Biochemist: Which surface of the target, a bacterial DUF736 domain-containing protein, does this 77-residue minibinder cover?

The target is: MPVIGTFSAVNNGYAGIFHTLSTNAPIRFLANDRKETESAPDFRIVHGNTEIGAAWRKTRKGSEQTYLRVRIDDPSWPQPIWAILLEATEDDVVRLIWRRDKPEGA

The starting binder is: NEEEEEERAAEIIMEDAAALLQFMNENPPTAEEREDYERVFRNMVKAIKKNPGAKGRAKALKILEAQMKKFREKHAQ

Here is the predicted structure of the unmutated complex.
Amino acid sequence: MPVIGTFSAVNNGYAGIFHTLSTNAPIRFLANDRKETESAPDFRIVHGNTEIGAAWRKTRKGSEQTYLRVRIDDPSWPQPIWAILLEATEDDVVRLIWRRDKPEGA
Amino acid sequence: NEEEEEERAAEIIMEDAAALLQFMNENPPTAEEREDYERVFRNMVKAIKKNPGAKGRAKALKILEAQMKKFREKHAQ
């Protein structure tokens, strides 16, 4: 599965570069302090002042390890991108991994 | 092969660093945004230092440091 971004953990989320063949954009994951429902995202994803997506923390089955399920969308795209953000390992790099998964609820 | 992948990875890091600095120059960050992006930049430098197959590592690091220095001077007022 292709890596489409590299990130660093920061105080209230993550920051890094979304990088595909055609796109190279700095983005930030910002902790969402206003969760009104349990289905609300745990992070908002922004490029500059523009919100482009959201992320939900998930627990890996049979583990206390977590990851983020990520949705990023742009009005010029035919559909959103779904991905996962895996927590950093030994190299302190947090990787965004593209998946051809179905959206949740499909 | 592995050597080509390591060279490409280093090139991607250099491209991303340039894009980040250009973005911050065009979109002046808040203090918190700057701190976050400086941490990203430091991790890019660390990744290049750990890449054993990257030719011109010393030159790449020099370029990155110069770019960050220029950014800091421009935004220090």

Structural biologist: Mostly strands and their adjoining loops. The binder's first helix lies over target I17, H19 and P26, and its second over V10, A15 and R28. Every structure and binding outcome here is computed, not measured.

Biochemist: Take E to L at position 32, where the binder's second helix grazes target N12 and R28. Is that predicted to strengthen or weaken binding?

Structural biologist: To weaken it. The leucine makes no lasting contact, and binder D36 loses its salt bridge to target R28. Negative charge near that arginine probably helps.

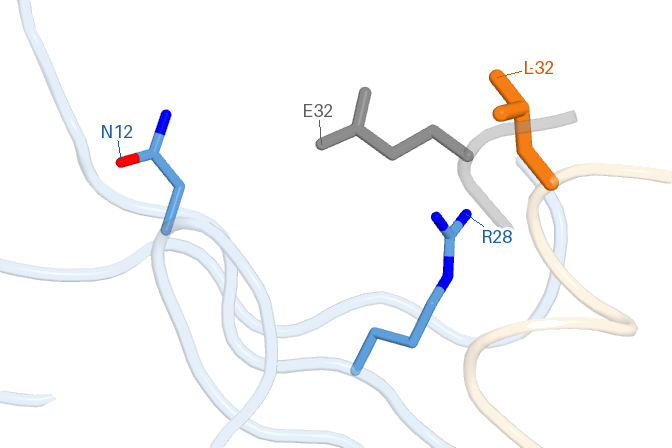
E to L at position 32 near target N12 and R28, with the old side chain gray, the new orange and target residues blue. The close-ups each come from a single predicted structure, whose polar contacts are dashed; the text counts only contacts that most of the models share.

Biochemist: Next, D to Q at position 16 and Y to F at 37. The aspartate touches target I17 and hydrogen-bonds to H19 and N24; the tyrosine rests on target A15, P26 and R28. What's the predicted outcome?

Structural biologist: A reduction. Phenylalanine keeps the packing, while glutamine trades both hydrogen bonds for one to target T6. That trade or the missing tyrosine hydroxyl could be responsible.

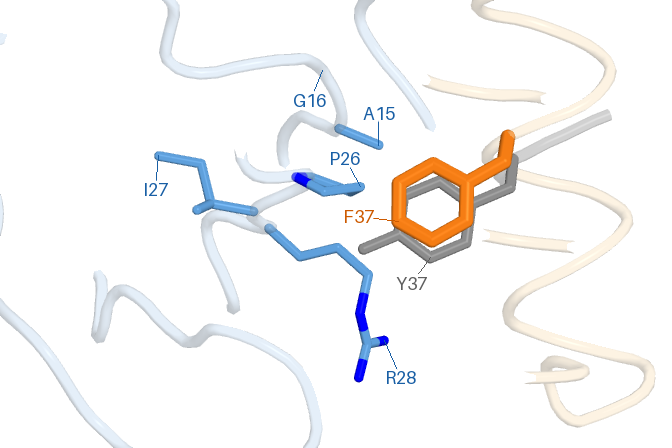
Y to F at position 37, with target A15, P26 and R28.

Biochemist: Try D to Y at position 16, E to Y at 33, Y to W at 37 and V to H at 40. Binder E33 salt-bridges target R28, and V40 sits against target A15 and G16. Bad news?

Structural biologist: Yes, predicted binding suffers badly, and no reliable placement emerges. Four larger side chains may crowd the interface, but none can be singled out.

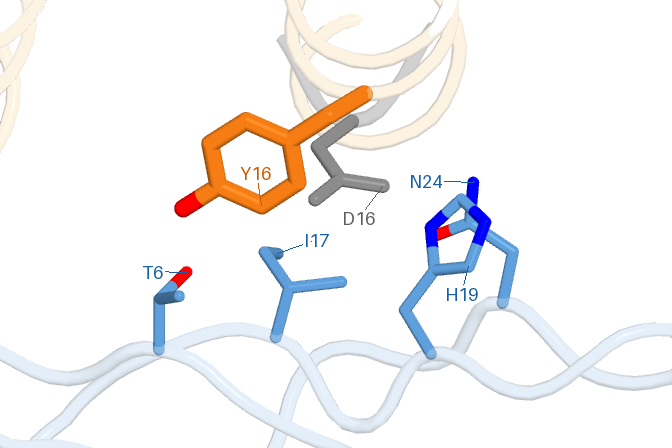
D to Y at position 16, overlaid on the earlier pose, with target T6, I17, H19 and N24.

Biochemist: Binder L20 leans on target I17 and P26. Does L to N at position 20 make it less effective?

Structural biologist: Yes, far less in the prediction, which leaves the docking uncertain. A polar amide probably suits that hydrophobic patch poorly.

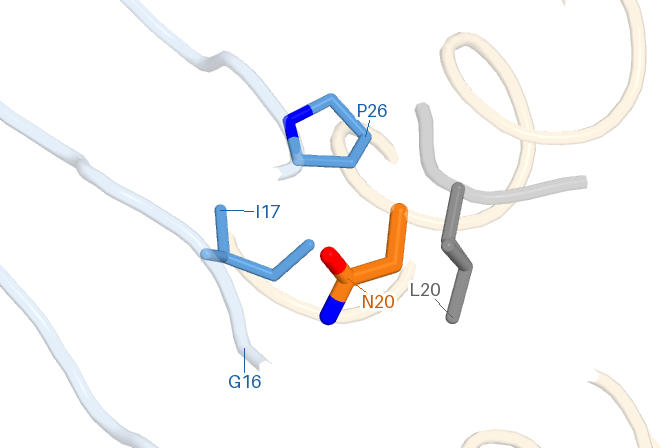
L to N at position 20, overlaid on the earlier pose, with target I17 and P26.

Biochemist: Now R to K at position 39, which touches target V10 and hydrogen-bonds to the A9 backbone. Which is predicted to bind more tightly, this candidate or the running best?

Structural biologist: The candidate, so it becomes the running best. Lysine keeps both interactions, and the contacts don't explain the gain.

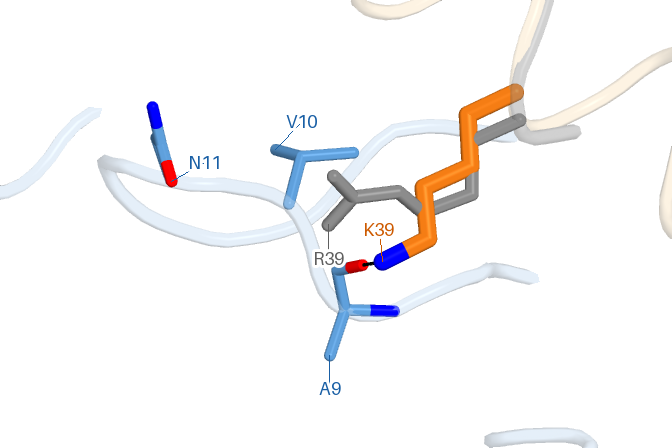
R to K at position 39, with target A9 and V10.

Biochemist: Binder D36 touches target V10 and pairs with R28. Should D to N at position 36 strengthen or weaken binding?

Structural biologist: It's predicted to weaken it greatly, with no dependable pose. Asparagine keeps the size but drops the charge, suggesting the salt bridge matters.

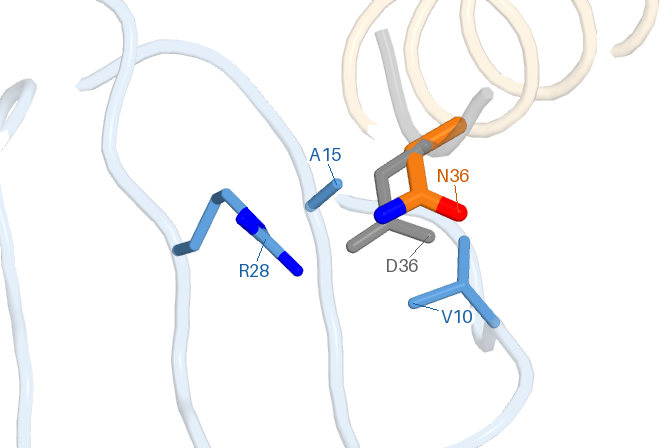
D to N at position 36, with target V10, A15 and R28.

Biochemist: Consider D to F at position 16, A to L at 19, E to D at 33 and Y to H at 37. The alanine skims target N24 and P26; the tyrosine now also hydrogen-bonds to the target's I27 backbone. What's the outcome?

Structural biologist: A large predicted reduction, with the placement unresolved. Shorter side chains at 33 and 37 might not reach their partners, though the swaps aren't separable.

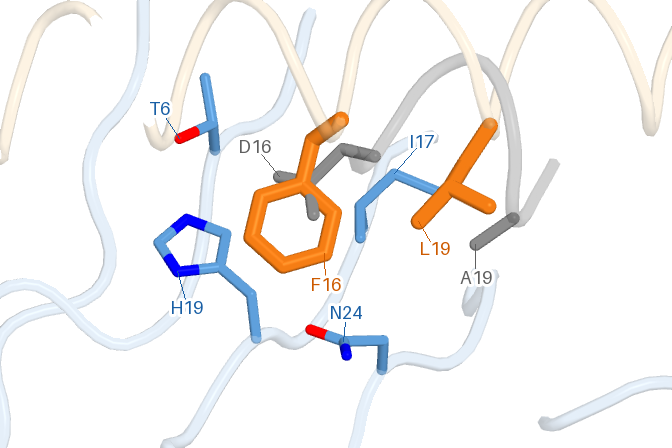
D to F at position 16 and A to L at 19, with target I17, H19 and N24.

Biochemist: Is D to L at position 16, over target H19, with V to A at 40, over target A15 and G16, bad news?

Structural biologist: Yes, modelled binding falls steeply, without a credible pose. Leucine's side chain can't hydrogen-bond and alanine offers less packing; either might contribute.

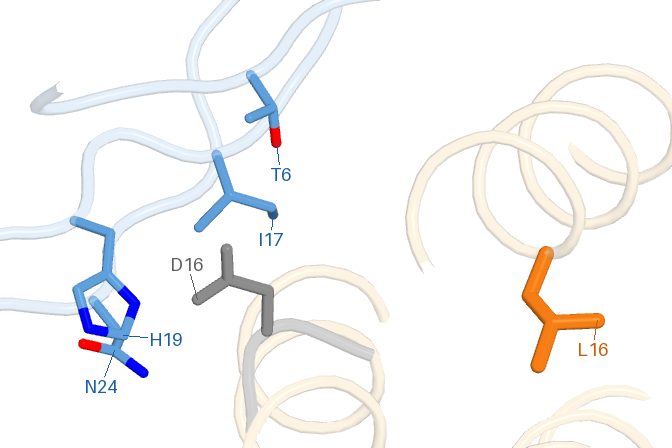
D to L at position 16, overlaid on the earlier pose, with target I17, H19 and N24.

Biochemist: Take E to Y at position 15, L to R at 20, D to A at 36 and V to L at 40. The glutamate only brushes target H19 and N24; the others meet P26, R28 and A15, respectively. Is this candidate less effective?

Structural biologist: Much less, by prediction, and its position is uncertain. It disturbs two positions that already look sensitive, 20 and 36.

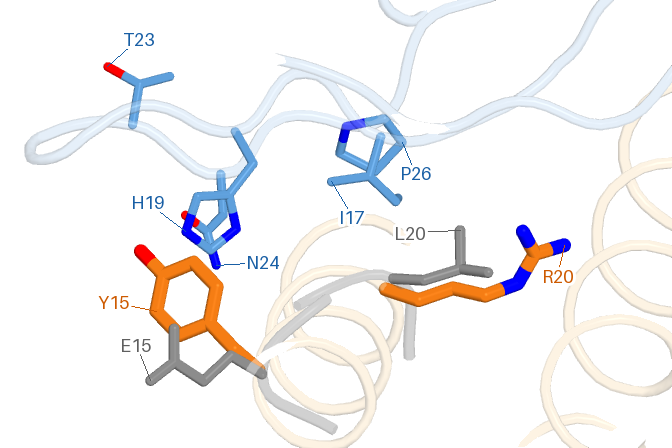
E to Y at position 15 and L to R at 20, overlaid on the earlier pose, with target I17, H19 and P26.

Biochemist: Compare the running best with D to L at position 16 plus D to N at 36, changing the partners of target H19 and R28. Which binds more tightly?

Structural biologist: The running best, by a wide predicted margin. The candidate finds no convincing fit, but neither does the asparagine swap alone, so this says little about leucine.

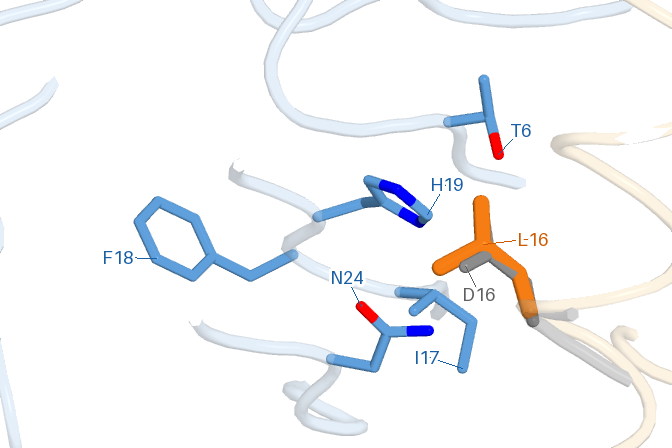
D to L at position 16, overlaid on the earlier pose, with target T6, I17 and H19.

Biochemist: And D to H at position 16, beside target I17, H19 and N24, with V to A at 40, beside target A15 and G16? Stronger or weaker?

Structural biologist: Predicted to be stronger, and both swaps carry forward. Histidine contacts target V3, G5, T6, I17 and H19, hydrogen-bonding to T6, while alanine hardly engages. The earlier leucine candidate differs only at 16, so a ring that both packs and hydrogen-bonds seems to suit this spot.

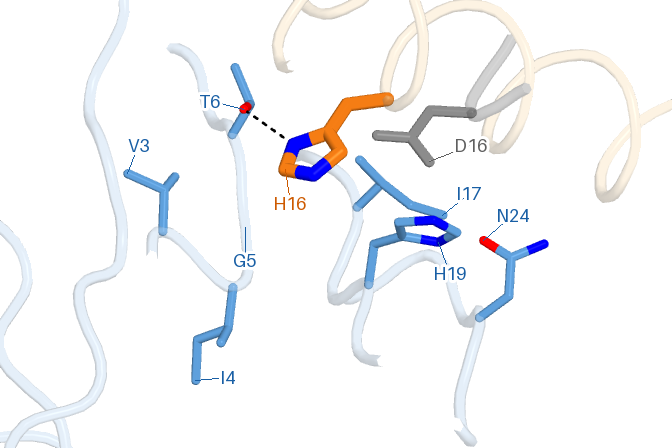
D to H at position 16, with target V3, G5, T6, I17 and H19.

Biochemist: Binder N43 hydrogen-bonds to target S8. What's the outcome of N to V at position 43?

Structural biologist: No meaningful predicted shift, so the running best stands. Valine nestles against target S8, D92 and V93, perhaps offsetting the loss of that bond and of binder K46's salt bridge to D92.

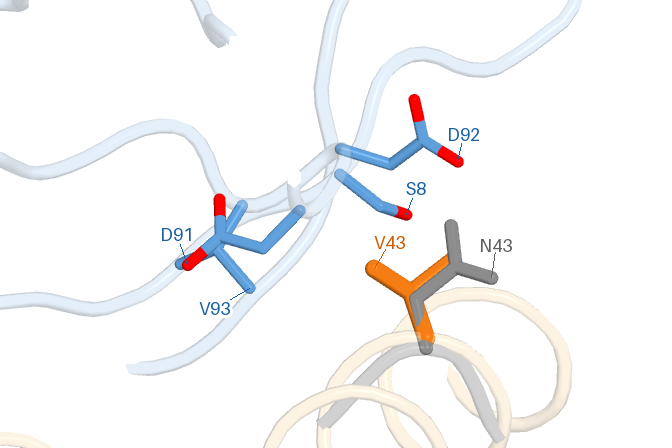
N to V at position 43, with target S8, D92 and V93.

Biochemist: Now E to A at position 33, N to Q at 43, M to Q at 44 and K to I at 46. The originals contact target R28, S8, T6 and D92, respectively. Bad news?

Structural biologist: Yes, predicted binding drops sharply, with no trustworthy arrangement. Removing two salt-bridging residues and making a packing residue polar may be too much together.

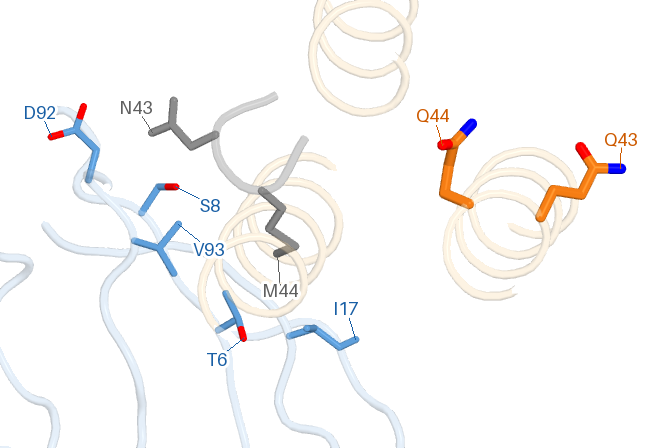
N to Q at position 43 and M to Q at 44, overlaid on the earlier pose, with target T6, S8 and D92.

Biochemist: Try H to V at position 16, Y to H at 37, K to R at 39 and A to V at 40. These lie against target T6, P26, A9 and A15, respectively. Is the binder less effective?

Structural biologist: Yes, far less as modelled, and it has no clear pose. The swaps at 39 and 40 restore starting residues, so I suspect the loss of the histidine at 16 or the tyrosine.

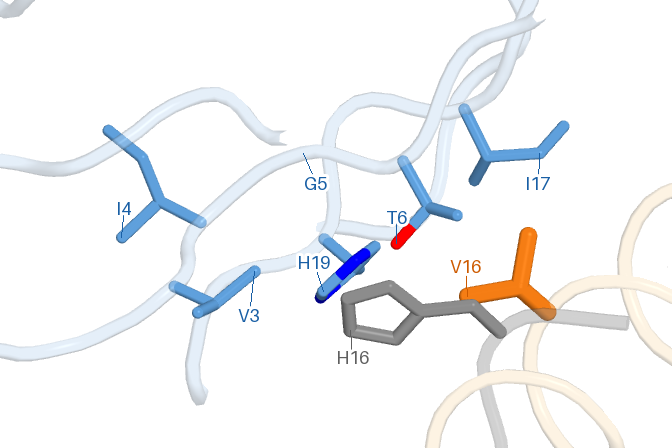
H to V at position 16, with target V3, T6, I17 and H19.

Biochemist: Next, I to T at position 13, which grazes target R95, and K to R at 70, in the third helix, without stable target contact. Which binds more tightly, candidate or running best?

Structural biologist: The running best is predicted to, by far. The candidate docks differently, with neither new residue holding the target. The contacts don't reveal why.

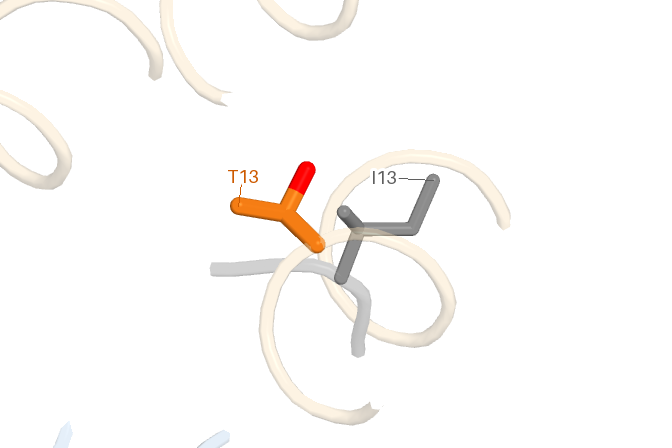
I to T at position 13, with the old binder overlaid on the new pose and no target residue near enough to draw.

Biochemist: Take E to R at position 6, I to T at 13, F to S at 23 and N to V at 43. The glutamate has no regular partner, the isoleucine skims target R95, the phenylalanine covers target A25, P26 and H47, and the asparagine bonds to target S8. Stronger or weaker?

Structural biologist: Predicted to be stronger, making it the running best. Arginine brushes target E90, threonine hydrogen-bonds to R95, serine touches P26, and valine meets S8, D92 and V93. The new bond may help, but threonine also appears in the previous candidate and valine alone is neutral, so credit stays with the combination.

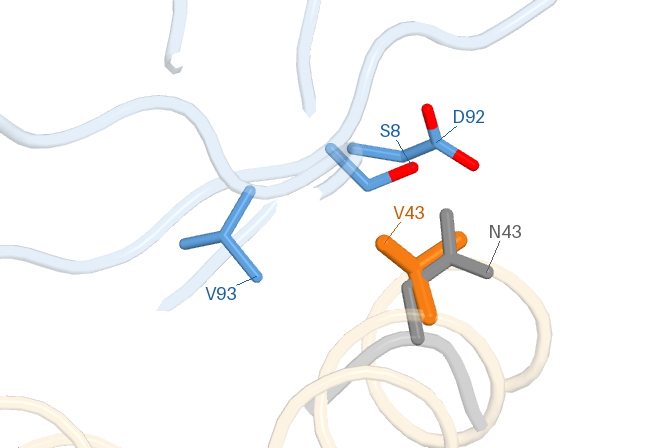
N to V at position 43, with target S8, D92 and V93.

Biochemist: Which design is best overall?

Structural biologist: That one, with a confidently modelled interface and far better predicted binding than the start.

Its sequence is: NEEEERERAAEITMEHAAALLQSMNENPPTAEEREDYEKAFRVMVKAIKKNPGAKGRAKALKILEAQMKKFREKHAQ

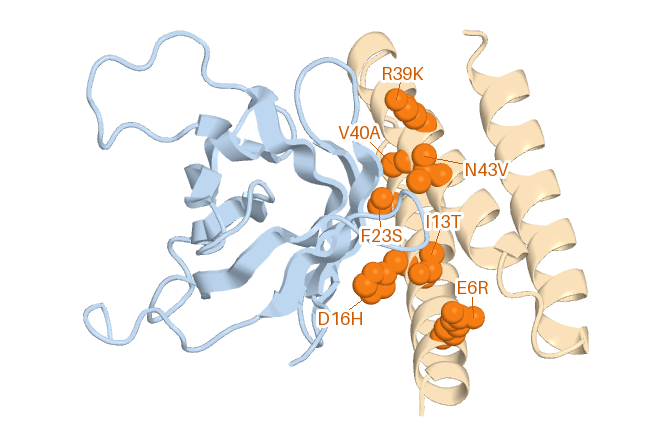
The final complex, target pale blue and binder pale orange, with side chains that differ from the start as orange spheres.

Biochemist: So what does this target want?

Structural biologist: The predictions favor acidic binder residues around target R28, especially D36, a hydrophobic L20 against target I17, and histidine at 16 to pack and hydrogen-bond at target T6. They prefer lysine at 39, by the target's A9 backbone. Less directly, they support tyrosine at 37, packing and bonding along target P26 and I27. Position 40 tolerates alanine, and 43 takes asparagine or valine. Avoid neutralizing 32 or 36 or making 20 polar, and be wary of purely hydrophobic residues at 16 or several bulky swaps at once.